# Mutating a nanobody against a PTS subunit IIA

The target was the PTS lactose/cellobiose transporter subunit IIA from Bacillota.

Target sequence: MENEMELTIMRLITAAGDARSLAMQAIRAARAGHLDEADALMIECDKKMVDAHQCQTGLIFAETNGSPVPITLLMVHAQDHVMNAMTVKDMAGEMIEMIRAATPAEKPWK

Starting nanobody and first template, numbered sequentially along the chain: EVQLVESGGGVVQPGGSLRLSCAASGFTFSYSGMSWVRQAPGKGPEWVSYIRAYRNKKRYADSVKGRFTISRDNSKNTLYLQMNSLRPEDTALYYCAKPLSGGYPDDYDLSSQGTLVTVSS

Predicted complex (target, then binder):
Amino acid sequence: MENEMELTIMRLITAAGDARSLAMQAIRAARAGHLDEADALMIECDKKMVDAHQCQTGLIFAETNGSPVPITLLMVHAQDHVMNAMTVKDMAGEMIEMIRAATPAEKPWK
Amino acid sequence: EVQLVESGGGVVQPGGSLRLSCAASGFTFSYSGMSWVRQAPGKGPEWVSYIRAYRNKKRYADSVKGRFTISRDNSKNTLYLQMNSLRPEDTALYYCAKPLSGGYPDDYDLSSQGTLVTVSS
Repeated sequence: MENEMELTIMRLITAAGDARSLAMQAIRAARAGHLDEADALMIECDKKMVDAHQCQTGLIFAETNGSPVPITLLMVHAQDHVMNAMTVKDMAGEMIEMIRAATPAEKPWK
Repeated sequence: EVQLVESGGGVVQPGGSLRLSCAASGFTFSYSGMSWVRQAPGKGPEWVSYIRAYRNKKRYADSVKGRFTISRDNSKNTLYLQMNSLRPEDTALYYCAKPLSGGYPDDYDLSSQGTLVTVSS
């Protein structure tokens, strides 16, 4: 039980950290003019967020079935990481849209 | 090396429909945005439509908006263009294009053969 809990917490923190890092890298790639790379990084970011959400779903399922996971400071910290990663992902998406809009998308062809 | 092969072109009457396909290889298709570009006889290339890799967000030139639909199937490495309510001014050689390193919809190297669409009475 404690090992499963600690593994779950570590998976949440790792997935969230990876997602946040990928979103930040995507912003930097877009700023450098590498918009396809930025999109590829956001696709990977979404995959990491799915991993975190699946883990959370498993915890919620256990609680609704009478096996609640203890709420510890470390678990709250992990949840903070997930929510922060989600926010950074959403903001990165908006920042990439702003970068694309600032660059003419329909320049004349040569 | 990147290879793009268009198909589905033909002769059609005004108001008709055609569906173009583009088979892609030599790159990770699912990570790349893709465009359709057309070139009418005697004119320069005109960007038609774009689909992003991320969440498949789509964009269209004003001249085709509401009539053309871009789509993709990442499991088949295939890009599509559904063309409805075709007009004589849609007559062109149609190319699919992978954006250059910058990833902008209008910044492409048109090195493929294309597929010819002719709209006439």

All structures here were modelled, so every effect on binding is a prediction rather than a measurement.

## The surface around target Asp36 and the neighbouring loops

The first mutant carried alanine in place of Tyr50, lysine in place of Arg52 and asparagine in place of Asp107, and was expected to weaken the complex. Arg52 had formed salt bridges with target Asp39 and Glu97, whereas Tyr50 had only grazed the target and Asp107 had no lasting contact. Disturbing those bridges was a plausible cause, but the mutant could not be placed reliably and no mutation was isolated.

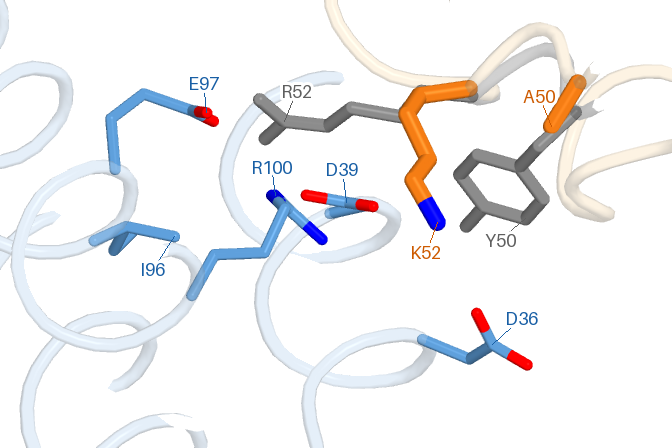
Lysine in place of Arg52 and alanine in place of Tyr50, with old side chains gray, new ones orange, and target residues including Asp36, Asp39, Glu97 and Arg100 blue. Dashes in these pictures mark polar contacts in a single prediction; some don't hold up in repeat predictions, and the text doesn't count them.

With leucine in place of Asp106, the complex was predicted to form less readily. The aspartate had rested against target Lys107 and Trp109. Leucine may have lost an attraction to that lysine, although its own position was uncertain.

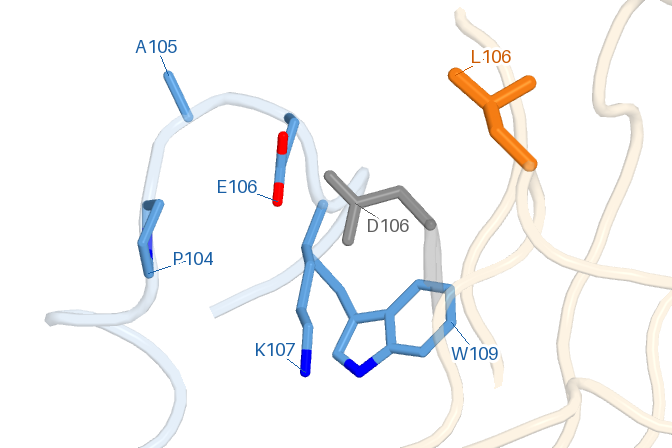
Leucine in place of Asp106, with target Lys107 and Trp109.

For aspartate in place of Gly102, the computed change in binding was a decrease. The glycine backbone had hydrogen-bonded to that of target Leu35. No dependable arrangement emerged, but an added acid may have been repelled by target Asp36 and Glu37.

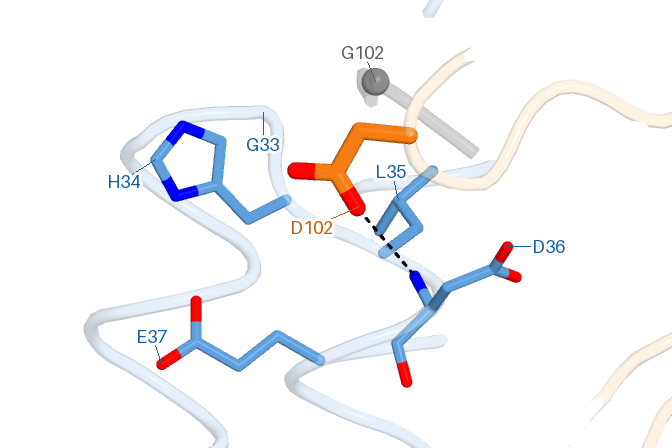
Aspartate in place of Gly102, with target Leu35, Asp36 and Glu37.

Relative to the template, a mutant with leucine in place of Ala53, asparagine in place of Ser101 and methionine in place of Gly103 was predicted to bind worse. Ala53 had brushed target Asp39 and Ile43, Gly103 had skirted target Leu35, Asp36 and Arg100, and Ser101 had no stable partner. Crowding was possible, though the structure was too uncertain to show it.

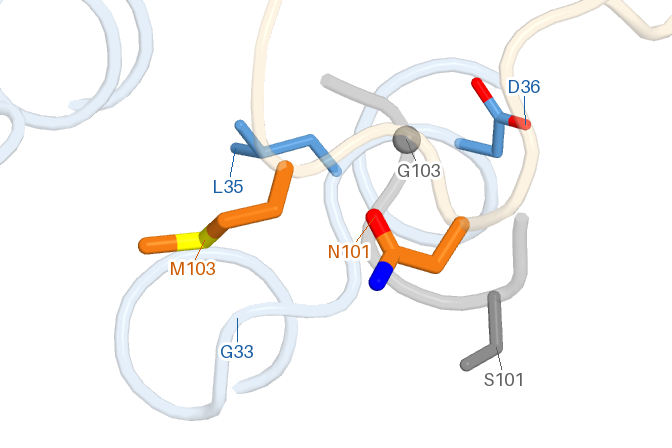
Methionine in place of Gly103 and asparagine in place of Ser101, with target Gly33, Leu35 and Asp36.

Alanine in place of Gly103 with asparagine in place of Tyr104 was expected to leave binding about unchanged, and the template stayed. Tyr104 had lain against target Leu35 and Thr103. With the new contacts unresolved, the tolerance for losing its ring went unexplained.

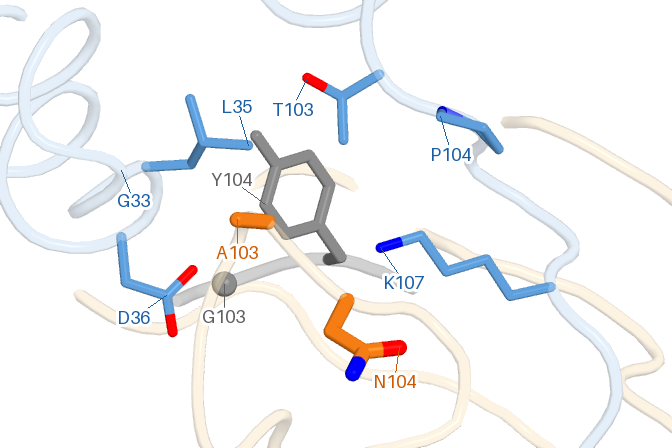
Asparagine in place of Tyr104 and alanine in place of Gly103, laid onto the template's pose, with target Leu35, Asp36 and Thr103.

## The target's helical face

With leucine in place of Ala53 alone, the modelled complex formed less readily. Alanine had lain just within reach of target Asp39 and Ile43. The mutant's placement was unreliable, but the result suggested little room for a branched side chain against this helix.

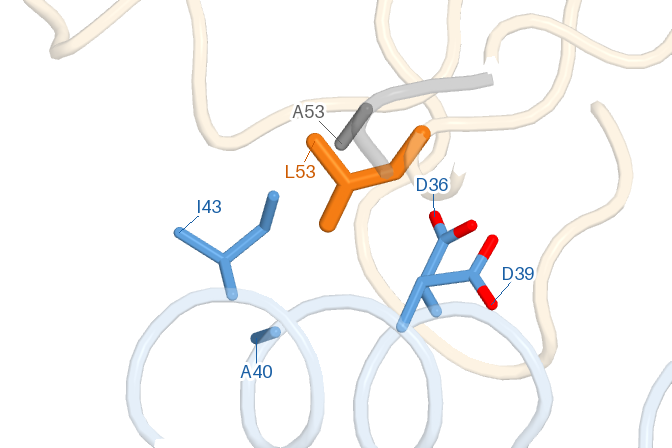
Leucine in place of Ala53, with target Asp39 and Ile43.

Predicted binding decreased for phenylalanine in place of Tyr31 with isoleucine in place of Tyr108. Tyr31 had covered target Ala40 and Ile43 and hydrogen-bonded to Glu44, while binder Tyr108 had no persistent contact. Phenylalanine lacks the hydroxyl for that bond, a possible cause that this double mutant, with no trustworthy structure, could not establish.

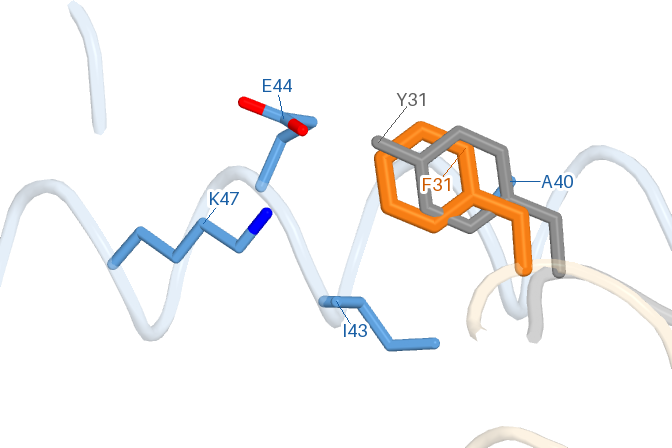
Phenylalanine in place of Tyr31, with target Ala40, Ile43, Glu44 and Lys47.

Compared with the template, tryptophan in place of Arg55 was predicted to bind worse. Arginine had paired with target Asp46, despite the like charge of target Lys89 nearby. The tryptophan could not be located with confidence, but a neutral ring could not have kept that salt bridge.

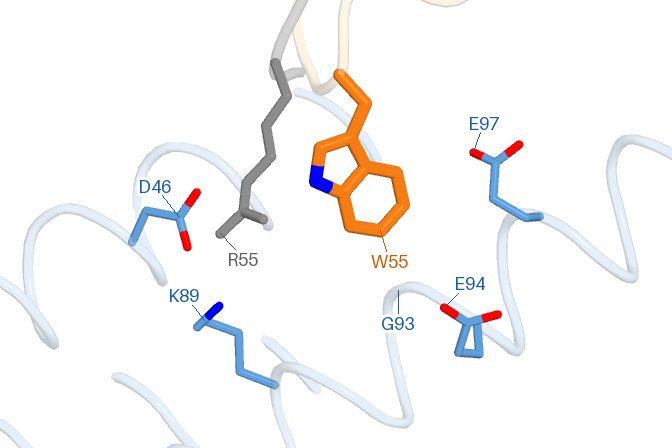
Tryptophan in place of Arg55, with target Asp46, Lys89 and Glu94.

Glutamate in place of Tyr50 was expected to strengthen the complex, and this mutant became the template. Where tyrosine had only brushed target Asp36 and Arg100, glutamate lay against Arg100 and formed a salt bridge with it. The nanobody also shifted: its Tyr31 hydrogen-bonded to target Lys47, its Trp47 met target Ala105, and its Arg59 bonded to the backbone of target Arg100, while its Lys57 lost a bridge to target Glu97. The gain may have reflected both the charge pair and the new seating.

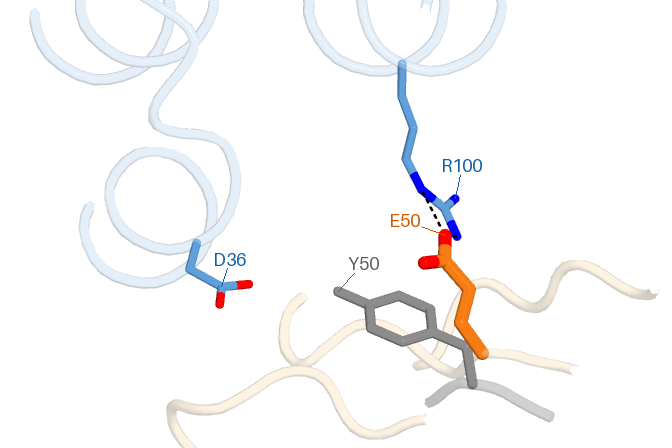
Glutamate in place of Tyr50, with target Asp36 and Arg100.

## The binder's long loop and the target's tail

With arginine in place of Gly102 and tryptophan in place of Asp106, the complex was predicted to form more readily, and both were kept. In the shifted template, Gly102 had no stable contact and Asp106 scarcely reached target Lys107. Arginine now leaned on target His34 and bridged to Glu37, consistent with an acidic patch that had earlier disfavored aspartate. Tryptophan spread its broad ring across target Pro104, Glu106, Lys107 and Pro108. Neither mutation could be credited alone.

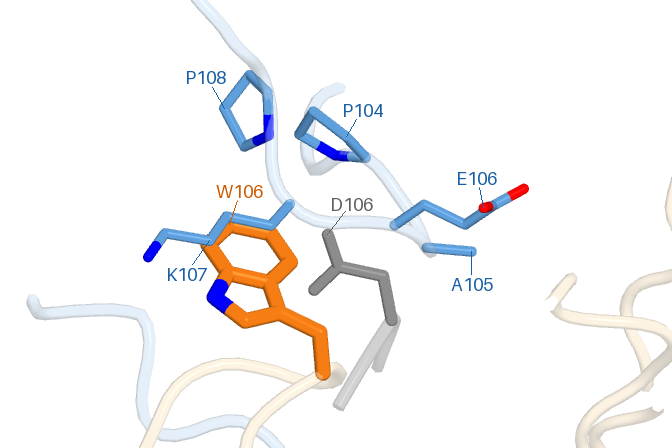
Tryptophan in place of Asp106, with target Pro104 through Pro108.

## Binder positions 50 to 59 and their partners

Computed binding increased for serine in place of Arg52, threonine in place of Lys57 and glutamate in place of Pro105, and all three entered the template. Serine gave up the bridges to target Asp39 and Glu97 but removed a positive charge beside target Arg100, which the earlier lysine would have retained. Lys57 had rested on target Glu97, whereas threonine hydrogen-bonded to it and contacted Arg100. Position 105 lost its contact with target Thr103.

Elsewhere, the backbone of binder Ala53 bonded to target Asp39, and binder Glu50 lost its salt bridge. Less repulsion and new hydrogen bonds may together have outweighed the losses.

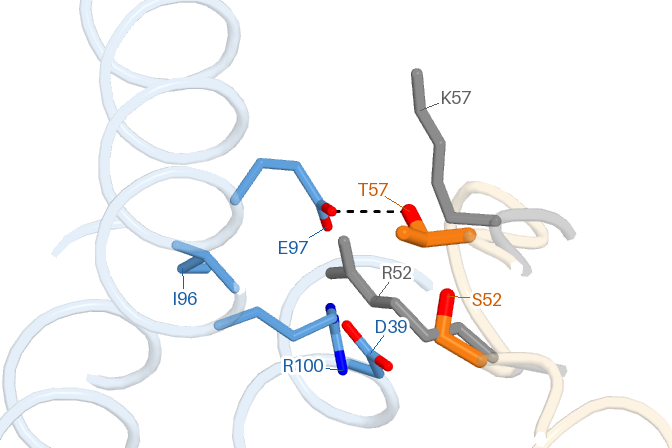
Serine in place of Arg52 and threonine in place of Lys57, with target Asp39, Glu97 and Arg100.

Relative to this template, lysine in place of Glu50 was predicted to bind better, and it was carried forward. Glutamate by then only grazed target Ala105, whereas lysine formed a salt bridge with target Asp36. Opposite charges had thus each helped at one position, apparently because the available partner changed with the surrounding residues.

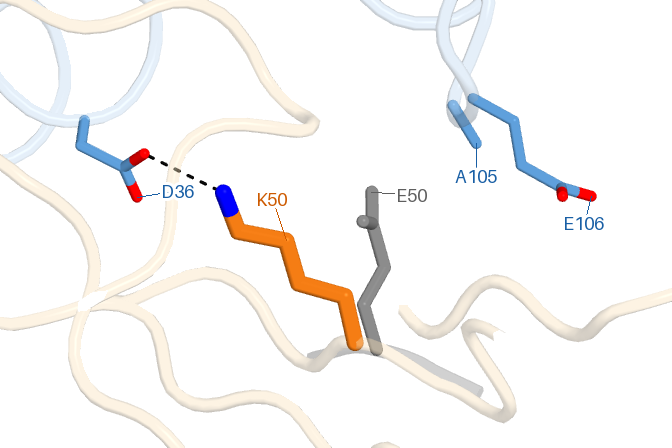
Lysine in place of Glu50, with target Asp36, Ala105 and Glu106.

Asparagine in place of Arg59 was expected to weaken the complex greatly. Arginine had hydrogen-bonded to the target backbone at Arg100 and Thr103 and rested on Ala105. Asparagine held no lasting contact, probably because it was too short to span the gap. Binder Arg102 and Tyr104 also lost packing against the target.

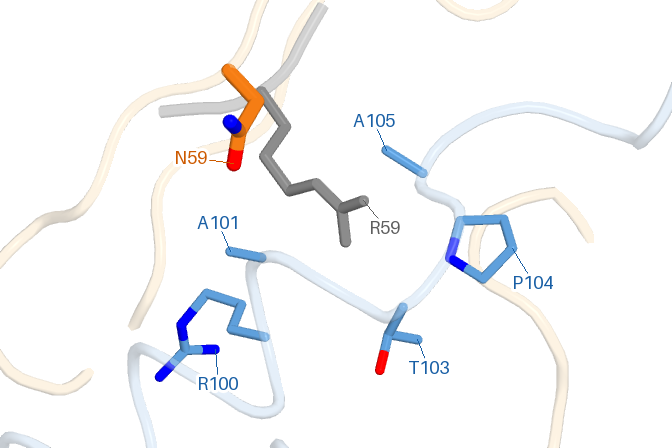
Asparagine in place of Arg59, with target Arg100, Thr103 and Ala105.

With phenylalanine in place of Tyr54 and lysine in place of Arg55, the modelled complex formed far less readily. Tyr54 had nestled among target Asp39, Met42, Ile43 and Asp46, hydrogen-bonding to the last. Arg55 had lain along target Gly93 and Glu97 and bridged to Glu94. Removing the hydroxyl and guanidinium groups may have loosened the hold on both helices, but no reliable structure showed this.

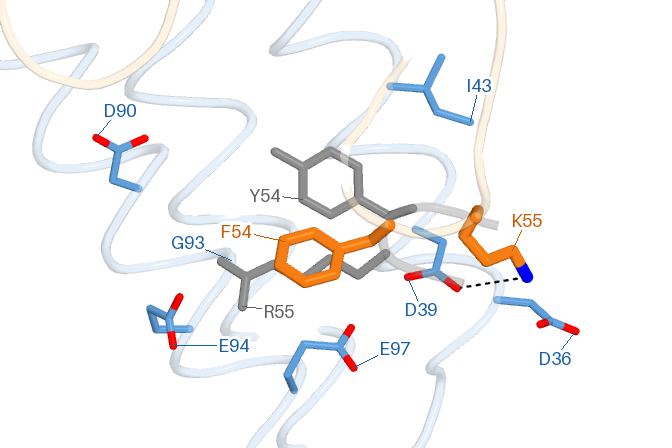
Phenylalanine in place of Tyr54 and lysine in place of Arg55, with target Asp39, Ile43, Glu94 and Glu97.

For glutamate in place of Thr57, the predicted change in binding was a decrease. Threonine's hydrogen bond to target Glu97 and its contact with Arg100 gave way to an acid pressed against Glu97, probably a repulsive pairing. Binder Tyr54 and Arg55 also lost some packing.

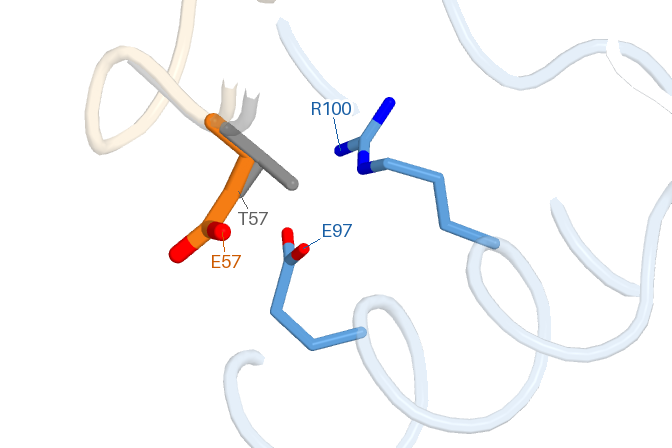
Glutamate in place of Thr57, with target Glu97 and Arg100.

Against the template, lysine in place of Arg55 with glycine in place of Arg59 was predicted to bind worse. Lysine still touched target Glu97 but lacked the bridge to Glu94, glycine kept none of Arg59's contacts, and binder Lys50 lost its bridge to target Asp36. The contacts did not explain why this decline was smaller than with asparagine alone at position 59.

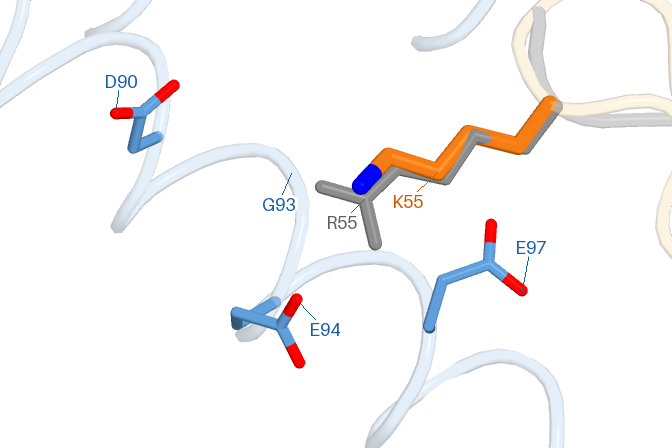
Lysine in place of Arg55, with target Gly93, Glu94 and Glu97.

## The interface as a whole

The best design was the template that acquired Lys50, alongside Ser52, Thr57, Arg102, Glu105 and Trp106. It was predicted to bind far better than the starting nanobody, through a confidently modelled interface.

Final sequence: EVQLVESGGGVVQPGGSLRLSCAASGFTFSYSGMSWVRQAPGKGPEWVSKISAYRNTKRYADSVKGRFTISRDNSKNTLYLQMNSLRPEDTALYYCAKPLSRGYEWDYDLSSQGTLVTVSS

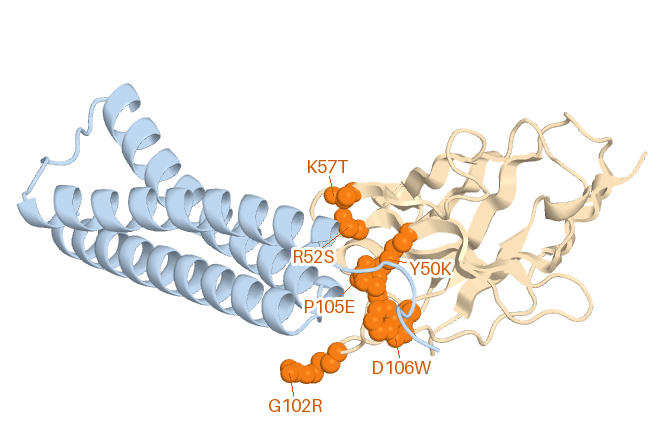
The final complex, with the target pale blue, the binder pale orange and side chains that differ from the start as orange spheres.

The predictions favored long, positive binder side chains facing the target's acids: Lys50 at Asp36, Arg55 at Glu94 and Arg102 at Glu37. They strongly favored keeping Arg59, which reached the target backbone. Binder tyrosines 31 and 54 combined packing with hydrogen bonds to one target helix, the small, polar Thr57 suited target Glu97, and the aromatic Trp106 covered the target's tail. Support for positions 31, 54 and the gains at 102 and 106 came only from combined mutations.

The predictions disfavored acids at binder positions 57 and 102, leucine at 53 or 106, tryptophan at 55 and short side chains at 59. At position 50, they favored whichever charge could find an opposite partner in the current template.